Q: The target is a DUF4440 domain-containing protein from Shewanella, with this sequence: MRQTIIELELALLSPEVRCDANVLDELIHADFLEVGATGMSFGKPEVLARLPKEKPPAFKISDMQYRLLSENLAQLNYRACFKPVNEVDKRYSLRTSLWKCDGGRWQMIYHQGTPCAPFF

The starting binder is a nanobody, numbered sequentially along its chain: QVQLVESGGGMVQPGGSLRLSCAASGFTLSSRTSSWVRRAPGKGPEWVSTINWKDGKISYADSVKGRFTISRDNAKNTLYLQMNSLKPEDTALYYCATYGEEDDTIEFHWGQGTQVTVSS

The predicted pose of the binder on its target:
Amino acid sequence: MRQTIIELELALLSPEVRCDANVLDELIHADFLEVGATGMSFGKPEVLARLPKEKPPAFKISDMQYRLLSENLAQLNYRACFKPVNEVDKRYSLRTSLWKCDGGRWQMIYHQGTPCAPFF
Amino acid sequence: QVQLVESGGGMVQPGGSLRLSCAASGFTLSSRTSSWVRRAPGKGPEWVSTINWKDGKISYADSVKGRFTISRDNAKNTLYLQMNSLKPEDTALYYCATYGEEDDTIEFHWGQGTQVTVSS
Repeated sequence: MRQTIIELELALLSPEVRCDANVLDELIHADFLEVGATGMSFGKPEVLARLPKEKPPAFKISDMQYRLLSENLAQLNYRACFKPVNEVDKRYSLRTSLWKCDGGRWQMIYHQGTPCAPFF
Repeated sequence: QVQLVESGGGMVQPGGSLRLSCAASGFTLSSRTSSWVRRAPGKGPEWVSTINWKDGKISYADSVKGRFTISRDNAKNTLYLQMNSLKPEDTALYYCATYGEEDDTIEFHWGQGTQVTVSS
């Protein structure tokens, strides 16, 4: 279960999954909410429109933490950094995702990236 | 560019065996954590097995422990999944997935999958 949730989180960063509308629809919950770094919120329709067009972030991910909050609700927390194209400095963030199991299917229902100071 | 190509799927009777292959090109497979993930009909993606790039640790989902074996041939740049004692529940599209760092850029990739069908 832990590894399934972690693998699904990472799958959303892959270009192959982002370009497969059927897999994306299976991974994102109908009630999905994303809170972006600028404080803007997005739902499932906006994310399904964006991910196929967006270049996947080249994230370095570390300190993955998993919490099973109930038999059908899991939380991931991790550290991410990436270097934007044509910039010298890396950007750092803390990430939170919630995954909900409905009818035997795990789907991301929440994602938030919080910008933060560099970490090591 | 980077590509993962799965093969070795097919139809097999319950109790049978198959060996899946995942040929990697455009990168060195041994420098990445590699996983098998499956999508069964009517279900979301499920993690099957992982081999960690750094310490070589191997892990399996409880549903496949003792029946499936992940391995890697670095000379052929190929990941394998040996599947024994197959059950109808193992019927799925099987994906090879890689995660890891090349330079300061982390890339996550899935292949296109190979179909395994277990039925009488």

A: All the structures and binding effects described here are computed predictions, not laboratory measurements.

Q: The first design pairs Tyr99Phe with Ile106Pro in the binder's CDR3. Tyr99 hydrogen-bonds to target Glu7 and rests against both it and Leu10, while Ile106 lies on target Phe59 and Lys60. What happens?

A: This is expected to be a much weaker binder, so the starting design remains the baseline. No reliable binding position emerges. Phenylalanine lacks tyrosine's hydroxyl and proline restricts the backbone, so either edit could be responsible.

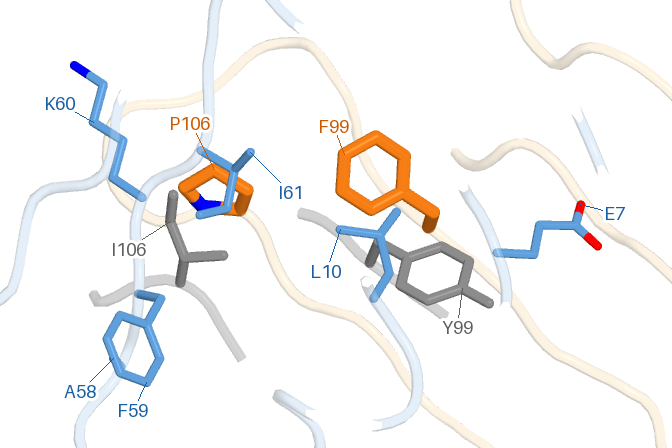
Tyr99Phe and Ile106Pro near target Glu7, Leu10, Phe59 and Lys60, with old side chains gray, new ones orange and target residues blue. Each close-up shows one of several predicted models, with close polar atoms joined by dashes; some don't hold up in repeat predictions, and the text doesn't count them.

Q: What about Tyr99Arg alone, which puts a positive charge where the ring meets target Glu7 and Leu10?

A: A weaker binder is expected, and the edit is dropped. Its placement on the target is uncertain. Arginine can pair with glutamate, but its flexible chain may be a poor substitute for a ring that both packs and hydrogen-bonds.

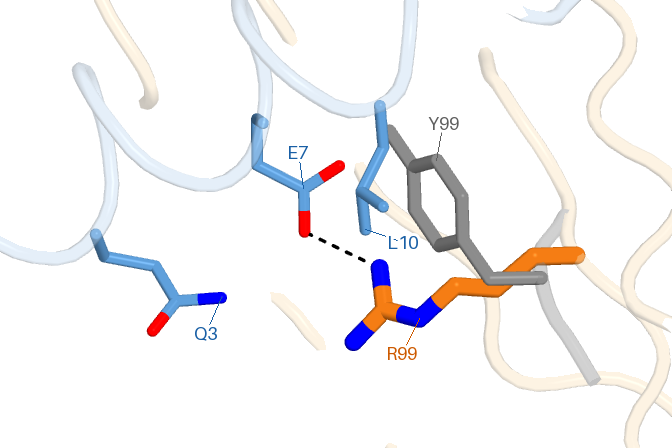
Tyr99Arg beside target Gln3, Glu7 and Leu10.

Q: Next door in CDR3, Gly100 has no steady contact with the target. How does Gly100Ser fare?

A: It is expected to be a weaker binder, so glycine stays. The complex is too uncertain for contacts to explain why. Possibly the loop needs a backbone shape that glycine adopts more easily.

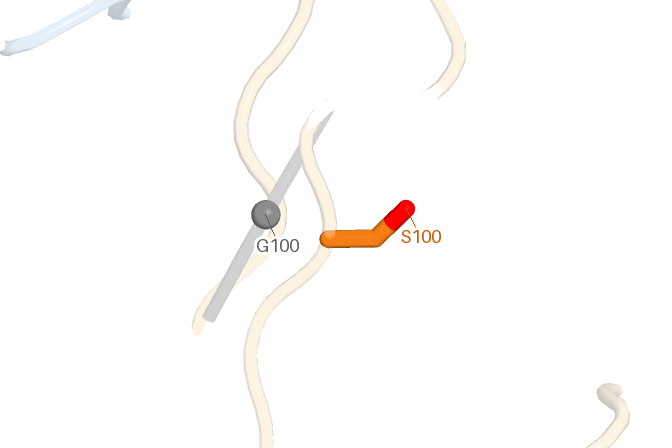
Gly100Ser, with no target residue close enough to be drawn.

Q: Ser34Met in CDR1 comes with Glu102Asp in CDR3. Neither original residue consistently touches the target. Does anything change?

A: The design is expected to be a stronger binder and becomes the baseline. Neither new residue makes a steady contact either. Elsewhere, binder Thr50 gains a hydrogen bond to target Glu7 and binder Trp110 reaches target Val23, while binder Pro45 loses touch with target Leu8. The benefit looks indirect, perhaps a change in how the loops settle, and cannot be assigned to one edit.

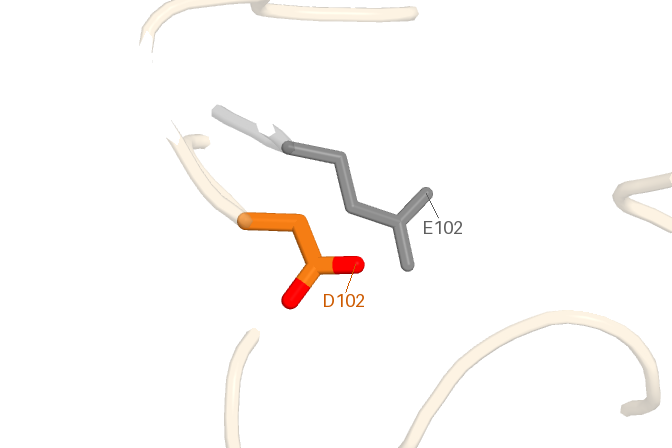
Glu102Asp, with no target residue near enough to appear.

Q: Leu29Phe in CDR1 and Asn52Ser in CDR2 also replace residues with no lasting target contact. What is the prediction?

A: It is expected to bind about as well as the baseline, and neither edit is kept. Both new side chains stay out of the interface, which may be why the changes in size are tolerated.

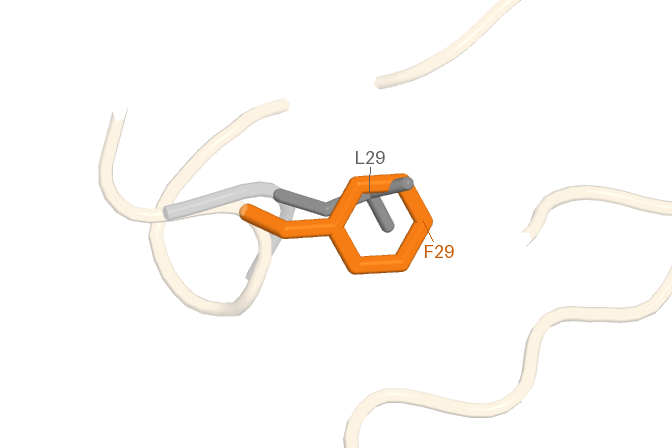
Leu29Phe, with no target residue within drawing range.

Q: Ser35 in CDR1 hydrogen-bonds to target Glu7. What does Ser35Gln do?

A: The expectation is a much weaker binder, so serine is retained. The variant has no dependable position on the target. Glutamine can also donate a hydrogen bond, but it is longer, and the space beside target Glu7 may suit only a short side chain.

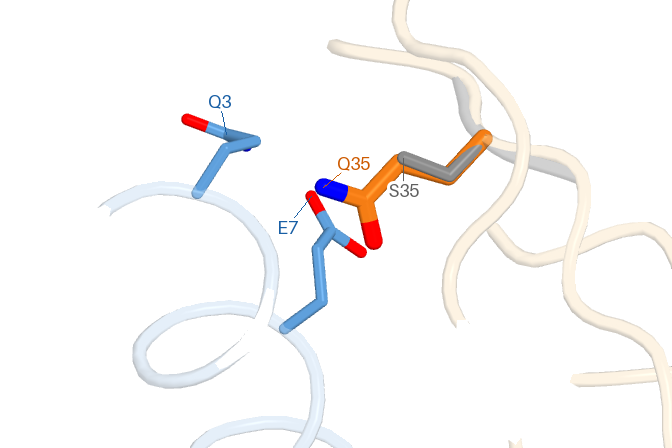
Ser35Gln laid onto the baseline's pose, near target Gln3 and Glu7.

Q: In CDR3, Ile106 lies against target Phe59 and Lys60, and His109 touches target Pro15 and Glu16, hydrogen-bonding to the latter. What comes of Ile106Glu with His109Asn?

A: That pair is expected to give a much weaker binder and is set aside. Its new contacts cannot be read with confidence. Glutamate puts a charge where a hydrophobic side chain sits, and asparagine gives up histidine's ring and some of its reach. Either could cost packing.

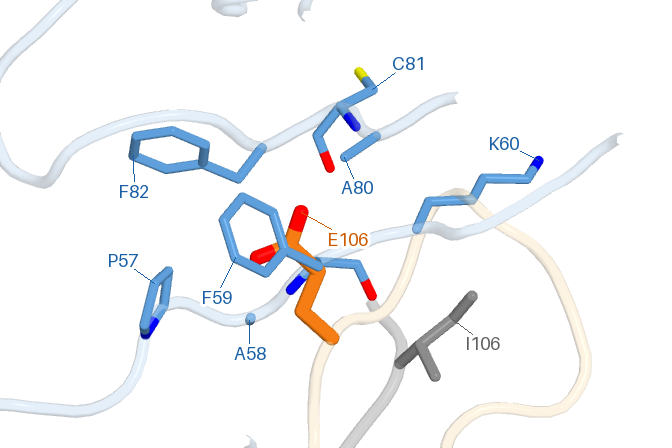
Ile106Glu laid onto the baseline's pose, with target residues including Ala58, Phe59 and Lys60.

Q: Gly100 still has no steady target contact in the baseline carrying Met34 and Asp102. How does Gly100Ser do in this setting?

A: Again it is expected to be a weaker binder, and it is not kept. The serine finds no regular partner on the target, and the hydrogen bond from binder Thr50 to target Glu7 disappears. This fits the idea that glycine helps shape the binding surface without being part of it.

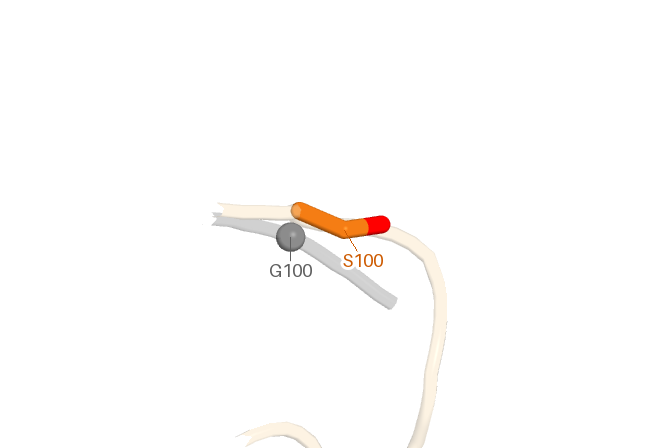
Gly100Ser in the binder's CDR3, with no target residue close enough to show.

Q: Ser35Met replaces the CDR1 serine bonded to target Glu7, and Thr105Pro replaces a CDR3 residue resting on target Ala58. How do they do together?

A: They are expected to make a much weaker binder, leaving the baseline unchanged. No trustworthy bound arrangement appears. Methionine is larger than serine and lacks its hydroxyl, so the result agrees with a need for a small polar residue there, although the proline could also distort CDR3.

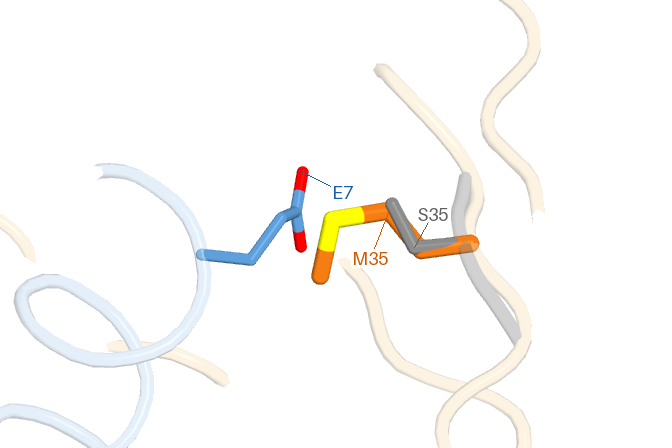
Ser35Met laid onto the baseline's pose, beside target Glu7.

Q: Glu101Tyr and Ile106Tyr add two aromatic rings to CDR3. Glu101 only grazes target Lys60, while Ile106 contacts target Phe59 and Lys60. What follows?

A: The design is expected to be a much weaker binder and is not carried forward. It sits differently on the target. Binder Tyr101 meets target Leu10, and binder Tyr106 lies against target Leu10, Phe59 and Ile61, with a backbone-to-backbone hydrogen bond to Ile61. The larger rings may not fit the original arrangement, and their new contacts apparently do not make up for leaving it.

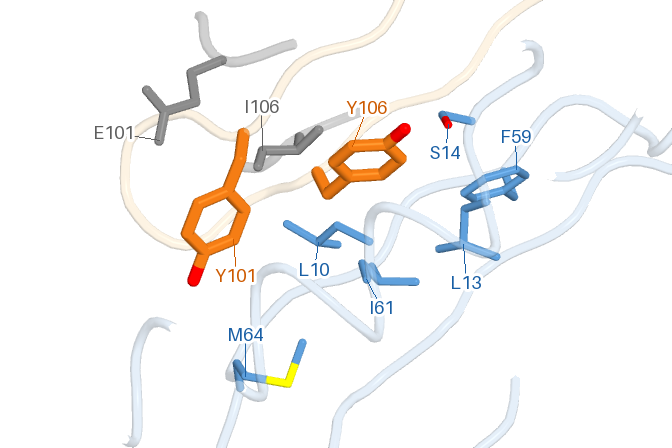
Glu101Tyr and Ile106Tyr, with the old binder laid onto the new pose, near target Leu10, Phe59 and Ile61.

Q: Ile58Lys changes a CDR2 residue with no steady target contact, and Tyr99Arg replaces the ring on target Glu7 and Leu10. What does this combination give?

A: A much weaker binder is expected, so both edits are discarded. Where it would sit is unclear. Tyr99Arg is the likelier cause, since it is unfavorable alone in the starting design, but the lysine may add to the loss.

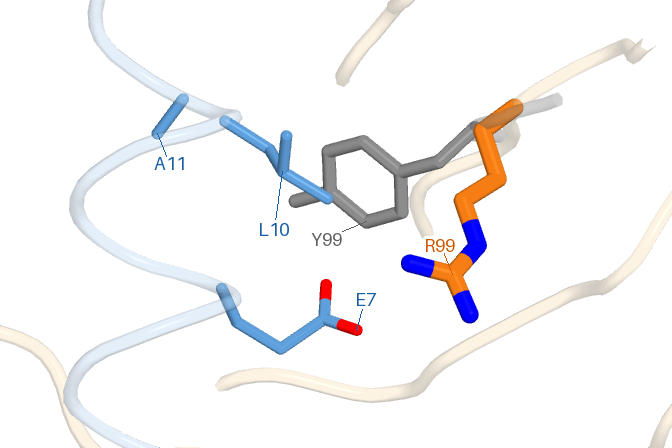
Tyr99Arg near target Glu7, Leu10 and Ala11.

Q: Thr50 in CDR2 hydrogen-bonds to target Glu7, and Asp104 in CDR3 just brushes target Lys60. What about Thr50Asn with Asp104Gln?

A: This is expected to be about as strong a binder as the baseline, which stays. Binder Asn50 hydrogen-bonds to target Gln3 instead, and binder Gln104 skims target Phe59 and Lys60. Trading one hydrogen bond for another may be a roughly even exchange.

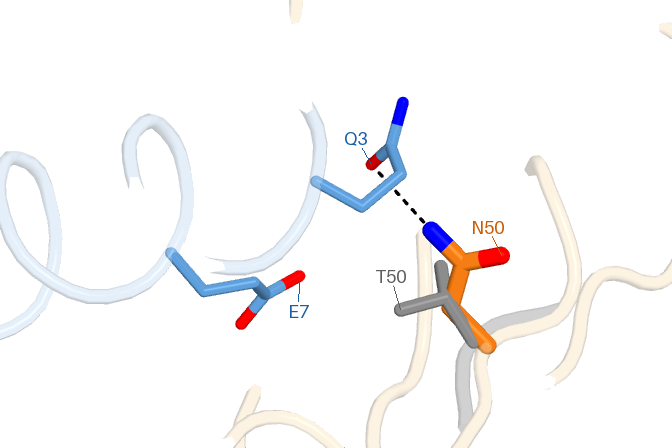
Thr50Asn beside target Gln3 and Glu7.

Q: Tyr99Ile and His109Lys both fall in CDR3. Tyr99 hydrogen-bonds to target Glu7 and leans on Leu10, while His109 hydrogen-bonds to target Glu16 and touches Pro15. How does this design compare?

A: It is expected to be a much weaker binder, and neither edit survives. Its position on the target is too uncertain to show new contacts. Isoleucine's side chain cannot hydrogen-bond to target Glu7, and lysine, though opposite in charge to target Glu16, has no flat ring to lay against Pro15. Either loss could account for the result.

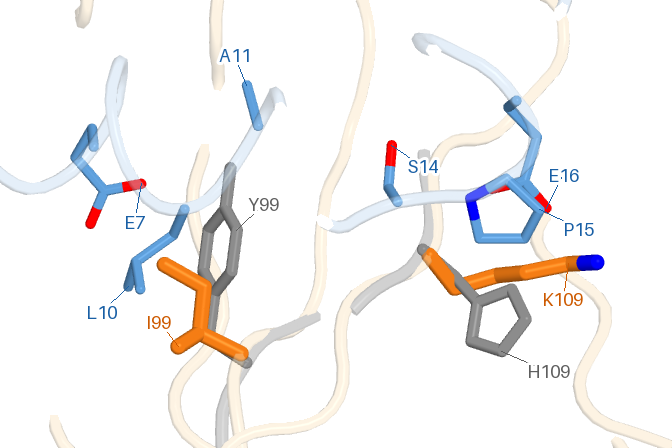
Tyr99Ile and His109Lys laid onto the baseline's pose, near target Glu7, Leu10, Pro15 and Glu16.

Q: Trp53 in CDR2 makes no consistent contact with the target. What does Trp53Arg give?

A: Expected binding is essentially unchanged, and the baseline keeps tryptophan. Arginine makes no steady contact either, which probably explains why so different a side chain has so little effect.

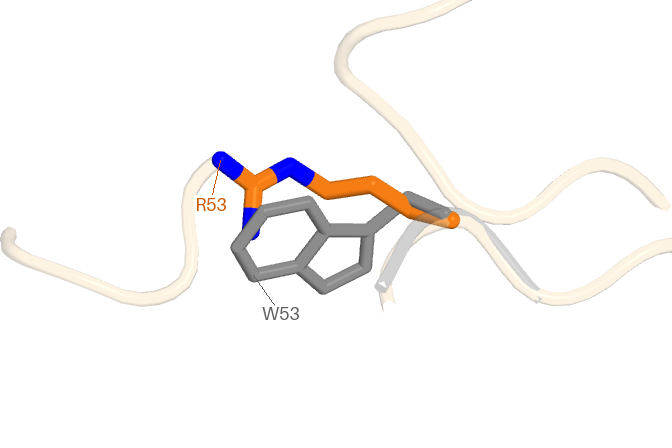
Trp53Arg, with no target residue near enough to be drawn.

Q: Thr50Leu puts a hydrophobic side chain in place of the CDR2 threonine that hydrogen-bonds to target Glu7. What is the outcome?

A: A stronger binder is expected, and Leu50 joins Met34 and Asp102 in the baseline. The leucine gives up the hydrogen bond and rests against target Gln3. It may fill the space beside that helix better, while binder Ser35 and Tyr99 still provide polar partners for target Glu7. Together with the Asn50 design, this suggests that the threonine's bond is dispensable.

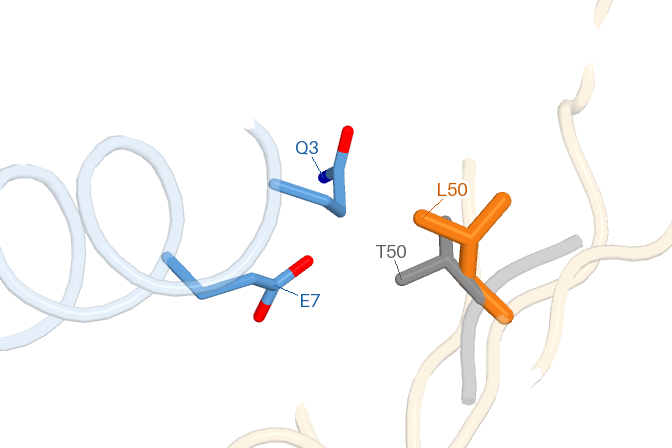
Thr50Leu beside target Gln3 and Glu7.

Q: Leu29 in CDR1 has no regular target contact, while Tyr99 in CDR3 now hydrogen-bonds to target Gln3 and Glu7 and lies on Glu7 and Leu10. What happens with Leu29Phe plus Tyr99Arg?

A: The pair is expected to make a much weaker binder and is dropped. Binder Arg99 forms a salt bridge with target Glu7 and touches Leu10, while binder Phe29 stays out of the interface. Binder Ser35 loses its bond to target Glu7, binder Phe108 leaves target Leu13 and Ile61 and meets Ala11, and binder Ile106 picks up target Ile61. Given how each edit fares in earlier designs, arginine is the probable cause, and its salt bridge seems not to repay the disturbance around it.

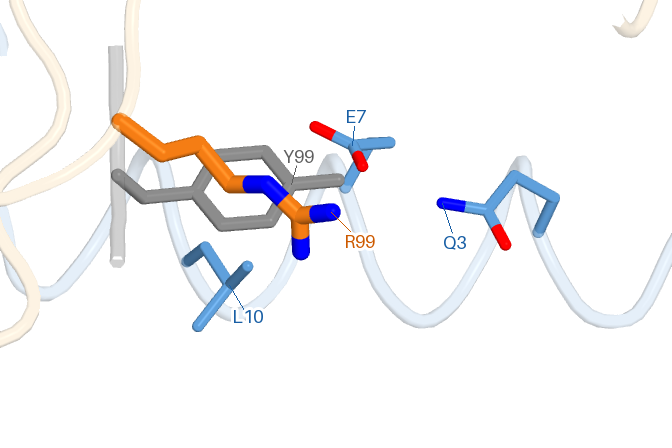
Tyr99Arg next to target Gln3, Glu7 and Leu10.

Q: Leu50 in CDR2 rests against target Gln3. How does Leu50Asp do?

A: It is expected to be a much weaker binder, so leucine stays. The aspartate brings a negative charge close to target Glu7, and binder Tyr99 loses its hydrogen bond to target Gln3. Repulsion is the likely reason, since uncharged threonine, asparagine and leucine are all accommodated here, and asparagine is almost the same size as aspartate.

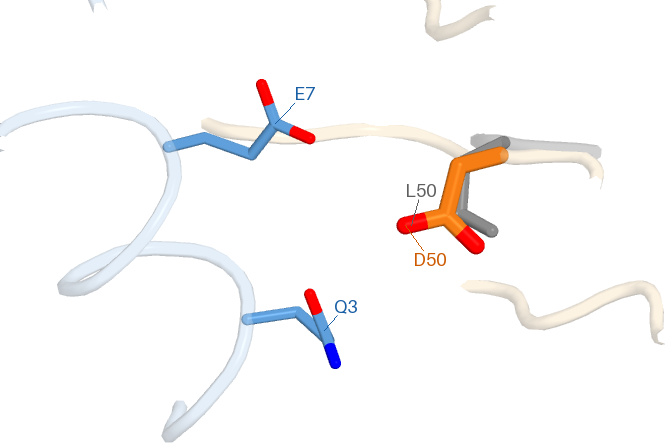
Leu50Asp beside target Gln3 and Glu7.

Q: Which design is best overall?

A: The one carrying Ser34Met, Thr50Leu and Glu102Asp. It is expected to be a much stronger binder than the starting design, though its interface is predicted with only moderate confidence. Its sequence is: QVQLVESGGGMVQPGGSLRLSCAASGFTLSSRTMSWVRRAPGKGPEWVSLINWKDGKISYADSVKGRFTISRDNAKNTLYLQMNSLKPEDTALYYCATYGEDDDTIEFHWGQGTQVTVSS

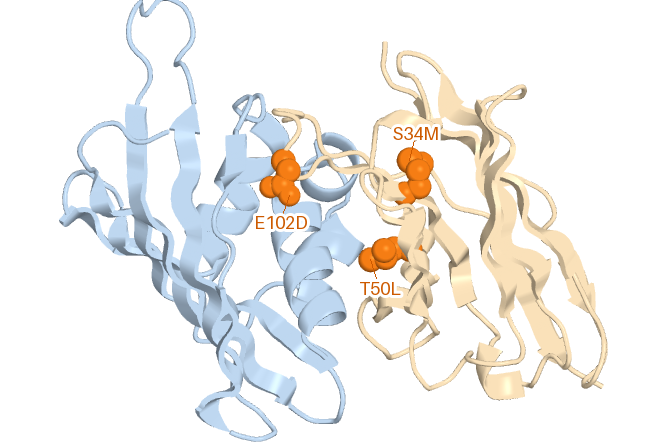
The whole final complex, with the target pale blue, the binder pale orange and the side chains changed by Ser34Met, Thr50Leu and Glu102Asp as orange spheres.

Q: What does this target want from a binder?

A: The predictions favor uncharged, well-fitting side chains around target Glu7. On the binder, that means a small hydrogen-bonding serine at 35, a tyrosine at 99 that bonds to target Gln3 and Glu7 while covering Leu10, and a hydrophobic leucine at 50.

Further along, binder rings carry the interface: Phe108 on target Leu10, Leu13, Ser14 and Ile61, His109 on target Pro15 and Glu16, and Trp110 on target Ala11, Val17 and Val23. The framework also contributes, with binder Trp47 on target Gln3, Thr4 and Glu7, and a salt bridge from binder Arg39 to target Glu26. No design isolates these residues, so their importance is inferred from their contacts.

The predictions also favor keeping binder Gly100 and the Met34 and Asp102 pair, although none steadily touches the target. They argue against a negative charge at 50, a long side chain at 35 and arginine at 99. Binder Ile106 and His109 are best left alone too, though their replacements are only ever judged alongside a second edit.